**Scientist:** The target is cysteine dioxygenase from Chromobacterium: METLRLFEQSRHPSGLIYWLSCMARLNQKLGLEQIRTFLENAPLNQEELLPYWKFSGSHYHRNLIYGNEHFELLLFCWHRQQSSSIHKHHGSHCGVMVIQGTASEERFTATAHGQLISTETRDFKAGSILLNQARDIHKMSNQQPEDLVTLHLYSPPMRRMDCYNLERETPHYAPQRIQPSMAH

The starting minibinder is: MDLEFVSKKEFPFEDGKLTVYTFREERVDDDGRRYLRYAKFYVYRDKDGPVFMQIKEKKVYLN

How does it sit?

**Colleague:** Its strands lie across a target helix running from Ile17 to Arg25, and also reach the target's Pro13, Pro51, Tyr52 and Tyr66. All structures and outcomes here are computed, with no measurements behind them.

**Scientist:** The binder's Tyr21, on strand 2, rests against target Ile17. Is the target predicted to be bound less tightly after Tyr21Ile?

**Colleague:** Yes, less tightly. No reliable pose emerges, but a shorter, branched side chain may cover Ile17 less well than the ring.

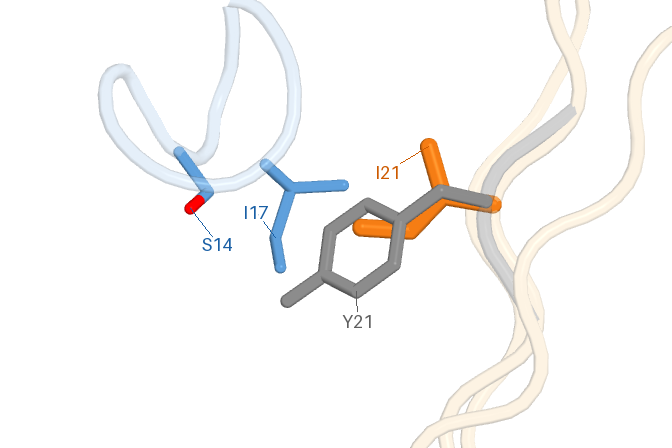
Tyr21Ile laid onto the earlier pose near Ser14 and Ile17, with the old side chain gray, the new one orange and target residues blue. Here and below, any dashes link polar atoms that lie close in one sampled model; the description keeps to bonds found in a majority of the models.

**Scientist:** Pro50, on binder strand 4, meets target Pro51 and Tyr52. Is Pro50Val enhancing, neutral or detrimental for predicted affinity?

**Colleague:** Detrimental. The binder's placement becomes uncertain. Valine is also nonpolar, so that property alone seems insufficient here.

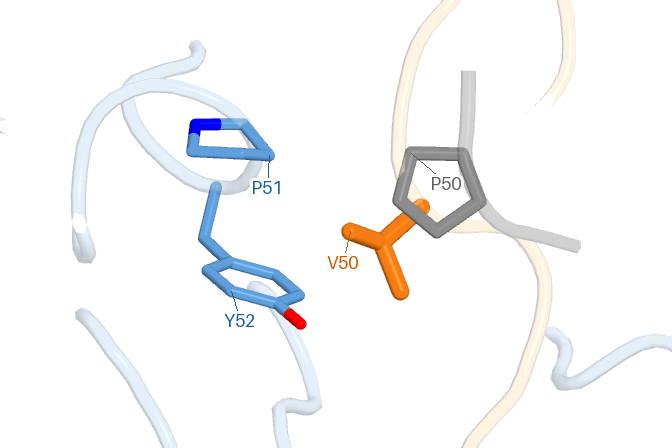
Pro50Val beside target Pro51 and Tyr52.

**Scientist:** Phe5, on binder strand 1, touches Pro13 in a target loop. Does Phe5Asp reduce binding?

**Colleague:** No, predicted binding roughly holds. Asp5 has no lasting contact, and the binder adopts a different pose, which may compensate. The starting design remains the current lead.

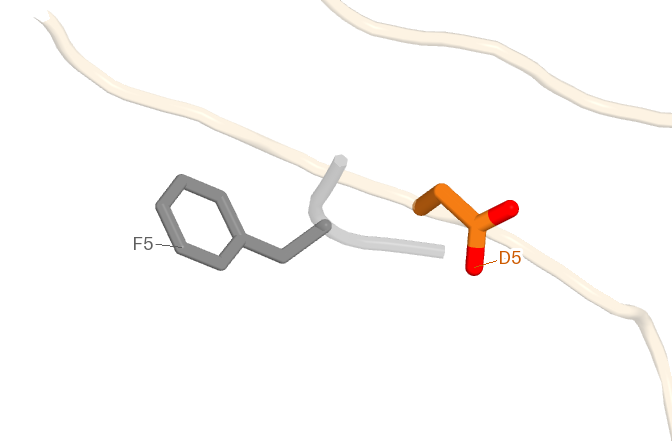
Phe5Asp with the old binder laid onto the new pose and no target residue near enough to draw.

**Scientist:** The binder's Arg27, on strand 2, hydrogen-bonds to the backbone of target Arg25, though their positive charges lie close. Pro50 touches target Pro51 and Tyr52. Is Arg27Gln/Pro50Ala likely to gain or lose affinity?

**Colleague:** It is expected to lose affinity. There is no trustworthy pose, and this mutant cannot separate the two mutations.

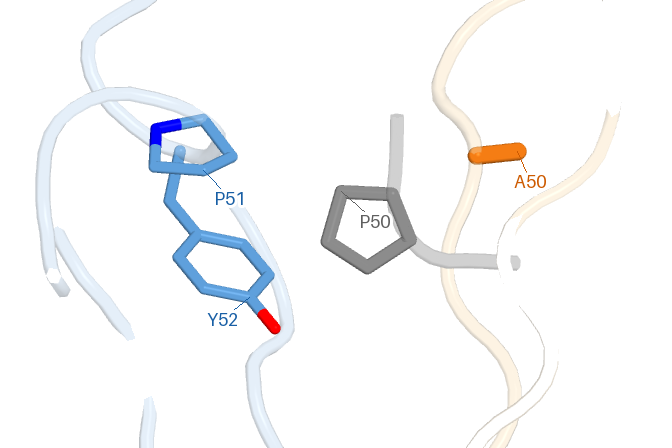
Pro50Ala laid onto the earlier pose beside target Pro51 and Tyr52.

**Scientist:** What verdict would you give Arg27Gln alone, at that same backbone contact?

**Colleague:** Unfavourable; predicted binding goes down, and the pose is unresolved. Arginine's reach to the backbone may be worth more than relief from charge repulsion.

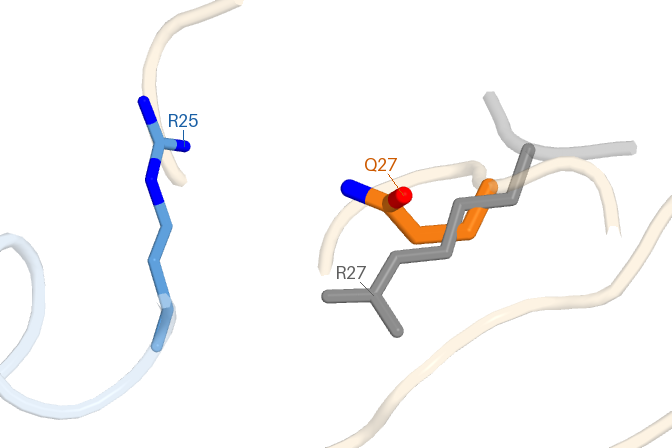
Arg27Gln beside target Arg25.

**Scientist:** The binder's Glu25, also on strand 2, forms a salt bridge with target Arg25. Will the target be held less tightly after Glu25Arg?

**Colleague:** Yes, in the prediction. No dependable pose appears, probably because an attracting pair becomes two positive charges.

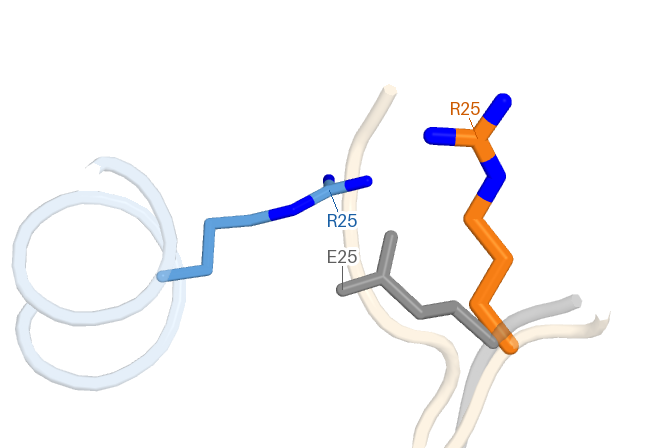
Glu25Arg laid onto the earlier pose beside target Arg25.

**Scientist:** Glu14, in a binder loop, has no stable target contact, while Ile55, on strand 4, grazes target Ala24 and Tyr66. How would you classify Glu14Lys/Ile55Ala?

**Colleague:** Strongly enhancing for predicted affinity, and it becomes the current lead. Lys14 finds no steady partner either, and Ala55 grazes the same residues. The pose shifts and Arg27 loses its backbone hydrogen bond. These contacts don't explain the gain, and neither mutation can be credited alone.

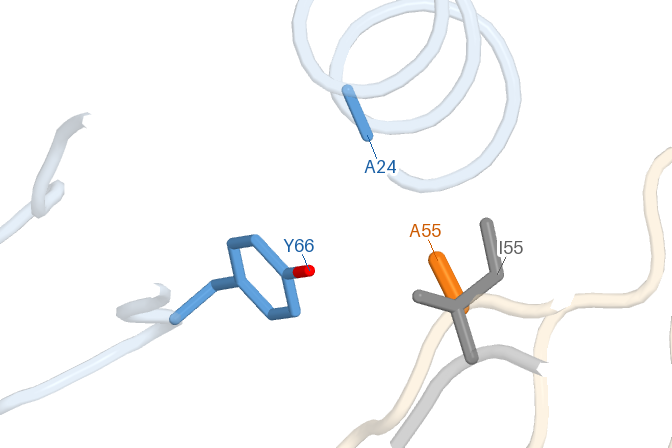
Ile55Ala beside target Ala24 and Tyr66.

**Scientist:** In this lead, Arg37 on strand 3 lies against target Arg25, like charge beside like charge. Does Arg37Trp reduce binding?

**Colleague:** Yes, it reduces modelled binding. Trp37 still touches that arginine, and the binder shifts, bringing its Phe41 against target Ala24. The contacts offer no clear cause, though the rigid ring may fit less easily than a flexible chain.

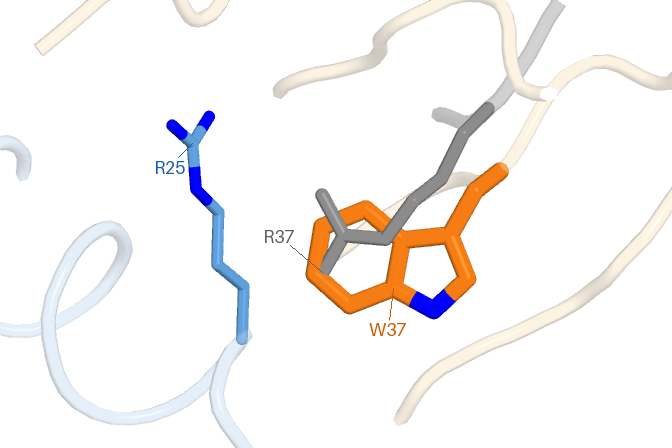
Arg37Trp beside target Arg25.

**Scientist:** The binder's Phe5 now covers target Ser10, His12 and Pro13. Should Phe5Leu gain or lose affinity?

**Colleague:** It is predicted to lose a great deal. The pose shifts, and leucine reaches only Pro13. This lead seems to rely on the broad ring to span the loop; aspartate is tolerated in the starting design, but with a different pose.

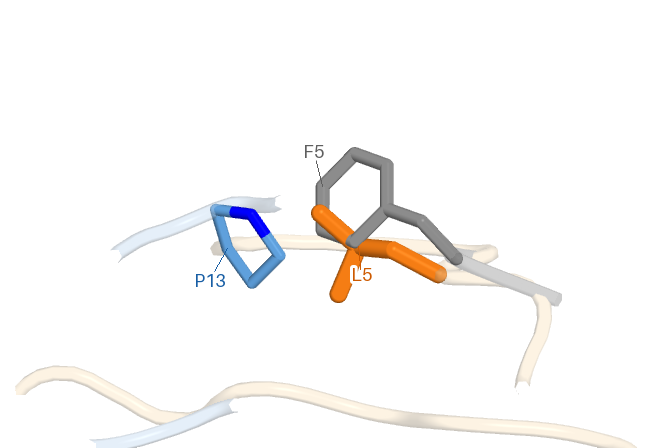
Phe5Leu near target Pro13, with the old binder laid onto the new pose.

**Scientist:** Met53, on binder strand 4, contacts target Ile17, Leu20 and Tyr66. What is your verdict on Met53Ile?

**Colleague:** Favourable; computed binding goes up, and the mutation joins the current lead. Ile53 touches Ile17 and Tyr66. The binder's Val43 now meets Ile17, its Ala55 settles on Tyr66, and its Arg27 regains the backbone hydrogen bond. Binder Arg37's charge no longer crowds target Arg25, although binder Met1 loses its hydrogen bond to target Tyr18 and its contact with target Phe38. Isoleucine suits strands and may help seat the sheet.

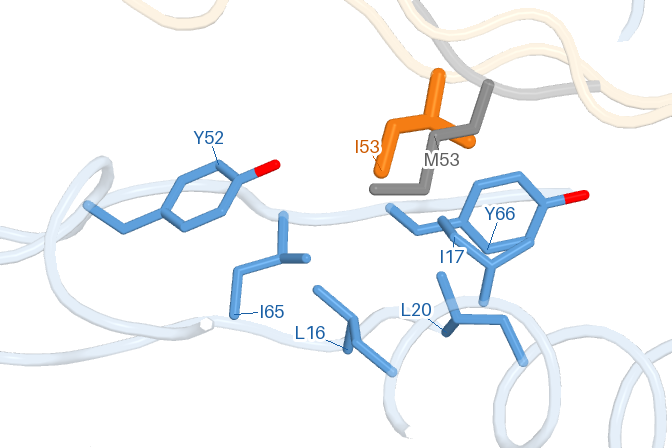
Met53Ile among target Ile17, Leu20 and Tyr66.

**Scientist:** Phe41, on binder strand 3, nestles among target Ile17, Leu20, Ser21 and Tyr66. Will Phe41Tyr loosen binding?

**Colleague:** Yes, the target is predicted to be bound far less tightly. Tyr41 keeps only Ile17 and Ser21, and the binder shifts, its Ala55 losing Tyr66. The added hydroxyl is probably hard to bury in this hydrophobic patch.

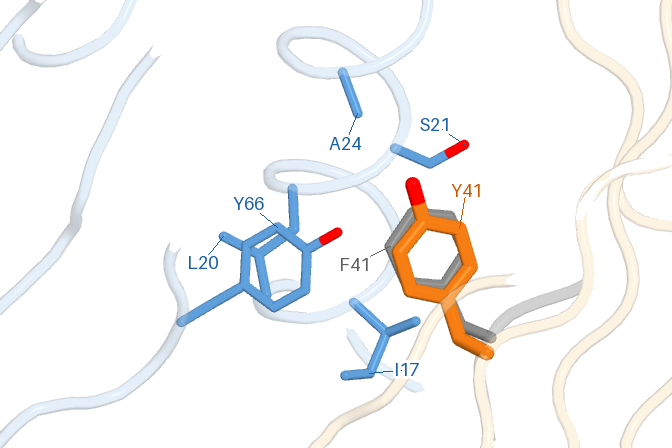
Phe41Tyr among target Ile17, Leu20, Ser21 and Tyr66.

**Scientist:** On binder strand 2, Tyr21 touches target Pro13, Ser14 and Ile17, and Phe23 touches target Ile17, Tyr18 and Ser21. Is Tyr21Gln/Phe23Ala enhancing, neutral or detrimental?

**Colleague:** Severely detrimental to predicted affinity. In a different pose, Gln21 only brushes target Tyr66, Asn68 and Glu69, and Ala23 has no persistent contact. Removing both rings probably strips much of the helix's cover, though their separate shares are unknown.

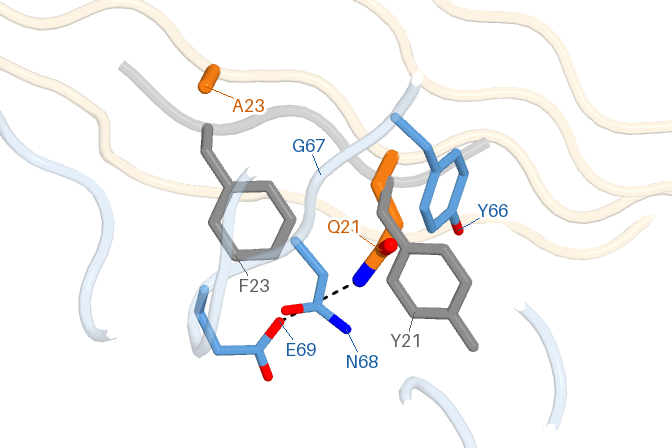
Tyr21Gln/Phe23Ala near target Tyr66, Asn68 and Glu69, with the old binder laid onto the new pose.

**Scientist:** The binder's Pro50 still leans on target Pro51 and Tyr52. Does Pro50Asn reduce binding?

**Colleague:** No, it increases predicted binding, and this mutant becomes the current lead. Asn50 hydrogen-bonds to target Lys54. The pose shifts, and binder Val51 takes over the contacts with Pro51 and Tyr52, adding a backbone hydrogen bond to Tyr52, while binder Leu3 leaves target Tyr18. Asparagine seems to add a polar link while letting its neighbour do the packing.

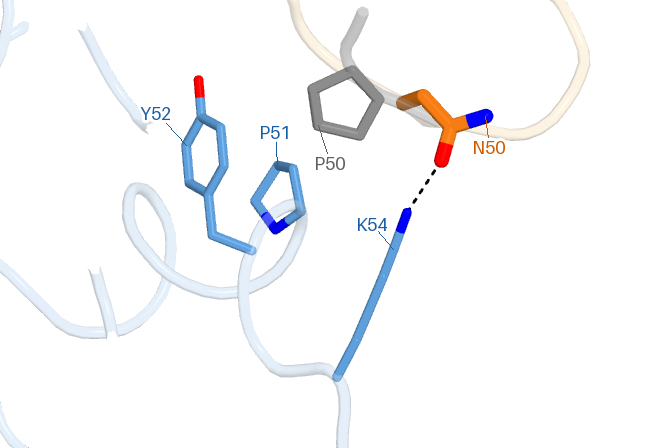
Pro50Asn beside target Pro51, Tyr52 and Lys54.

**Scientist:** Binder Arg27 bonds to the backbone of target Arg25 despite their like charges, and binder Ile53 now contacts target Ile17, Leu20 and Tyr66. Is Arg27Glu/Ile53Met likely to gain or lose affinity?

**Colleague:** A large loss is expected. Glu27 hardly reaches Arg25, and Met53 keeps Ile17 and Leu20 but misses Tyr66. Among other changes in the shifted pose, binder Val51 loses its backbone hydrogen bond and binder Arg37's charge again nears target Arg25. Both mutations may contribute, given the earlier results at these positions, but neither is isolated here.

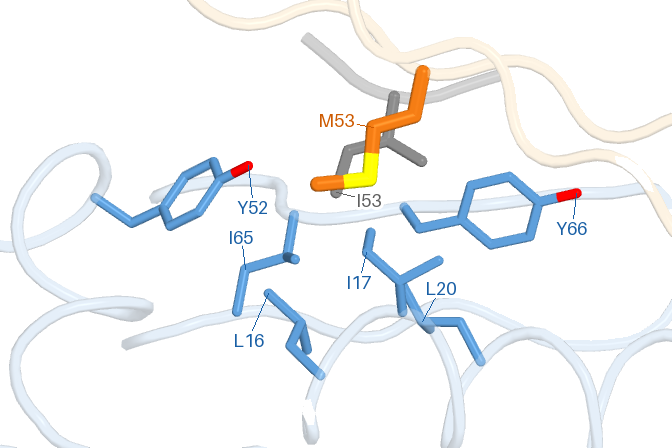
Ile53Met among target Ile17, Leu20 and Tyr66.

**Scientist:** Binder Asn50 hydrogen-bonds to target Lys54. What verdict does Asn50Val get?

**Colleague:** Very unfavourable; modelled binding falls sharply. The pose shifts and Val50 sits on target Pro51 and Tyr52, while binder Val51 loses both contacts and its hydrogen bond. Valine's side chain cannot bond to Lys54 and appears to displace its neighbour.

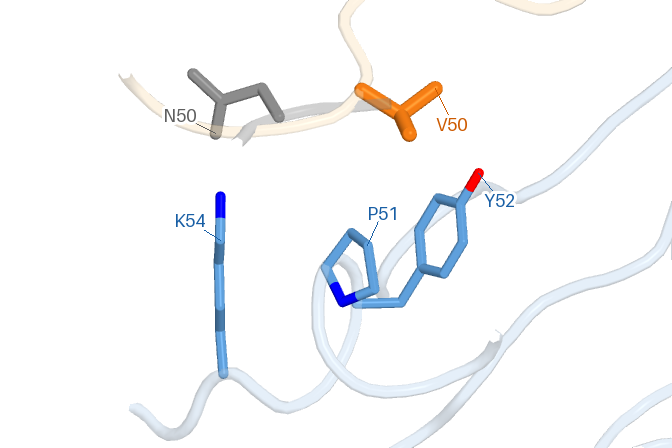
Asn50Val beside target Pro51, Tyr52 and Lys54.

**Scientist:** Which design is best overall?

**Colleague:** The one carrying Glu14Lys/Pro50Asn/Met53Ile/Ile55Ala. Its interface is confidently predicted and ranks far above the start's. Its sequence is: MDLEFVSKKEFPFKDGKLTVYTFREERVDDDGRRYLRYAKFYVYRDKDGNVFIQAKEKKVYLN

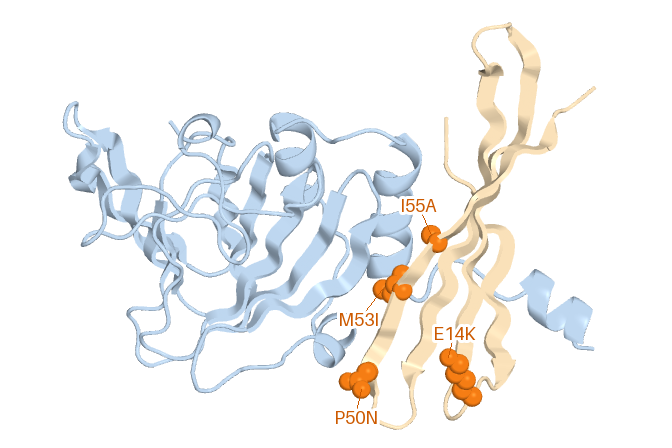
The final complex, with the target pale blue, the binder pale orange and side chains that differ from the start as orange spheres.

**Scientist:** What does this target want from a binder?

**Colleague:** The predictions favour a hydrophobic face over target Ile17, Leu20 and Tyr66, built from binder rings at 21, 23 and 41 and isoleucine at 53, with Val43 and Ala55 alongside. Ala55 is supported only together with Lys14. In this pose, they also favour phenylalanine at 5 against the loop around target His12.

At the edges, they favour specific polar partners. Binder Glu25 pairs with the charge of target Arg25, while binder Arg27 reaches its backbone and Arg37 lies against it. Binder Asn50 bonds to target Lys54, leaving binder Val51 to meet target Pro51 and Tyr52.

They disfavour a hydroxyl on the ring at 41, smaller replacements for the strand 2 rings, a positive charge at 25, tryptophan at 37 and valine at 50. They also caution against replacing an arginine merely because a like charge is near, since it may be making a useful contact.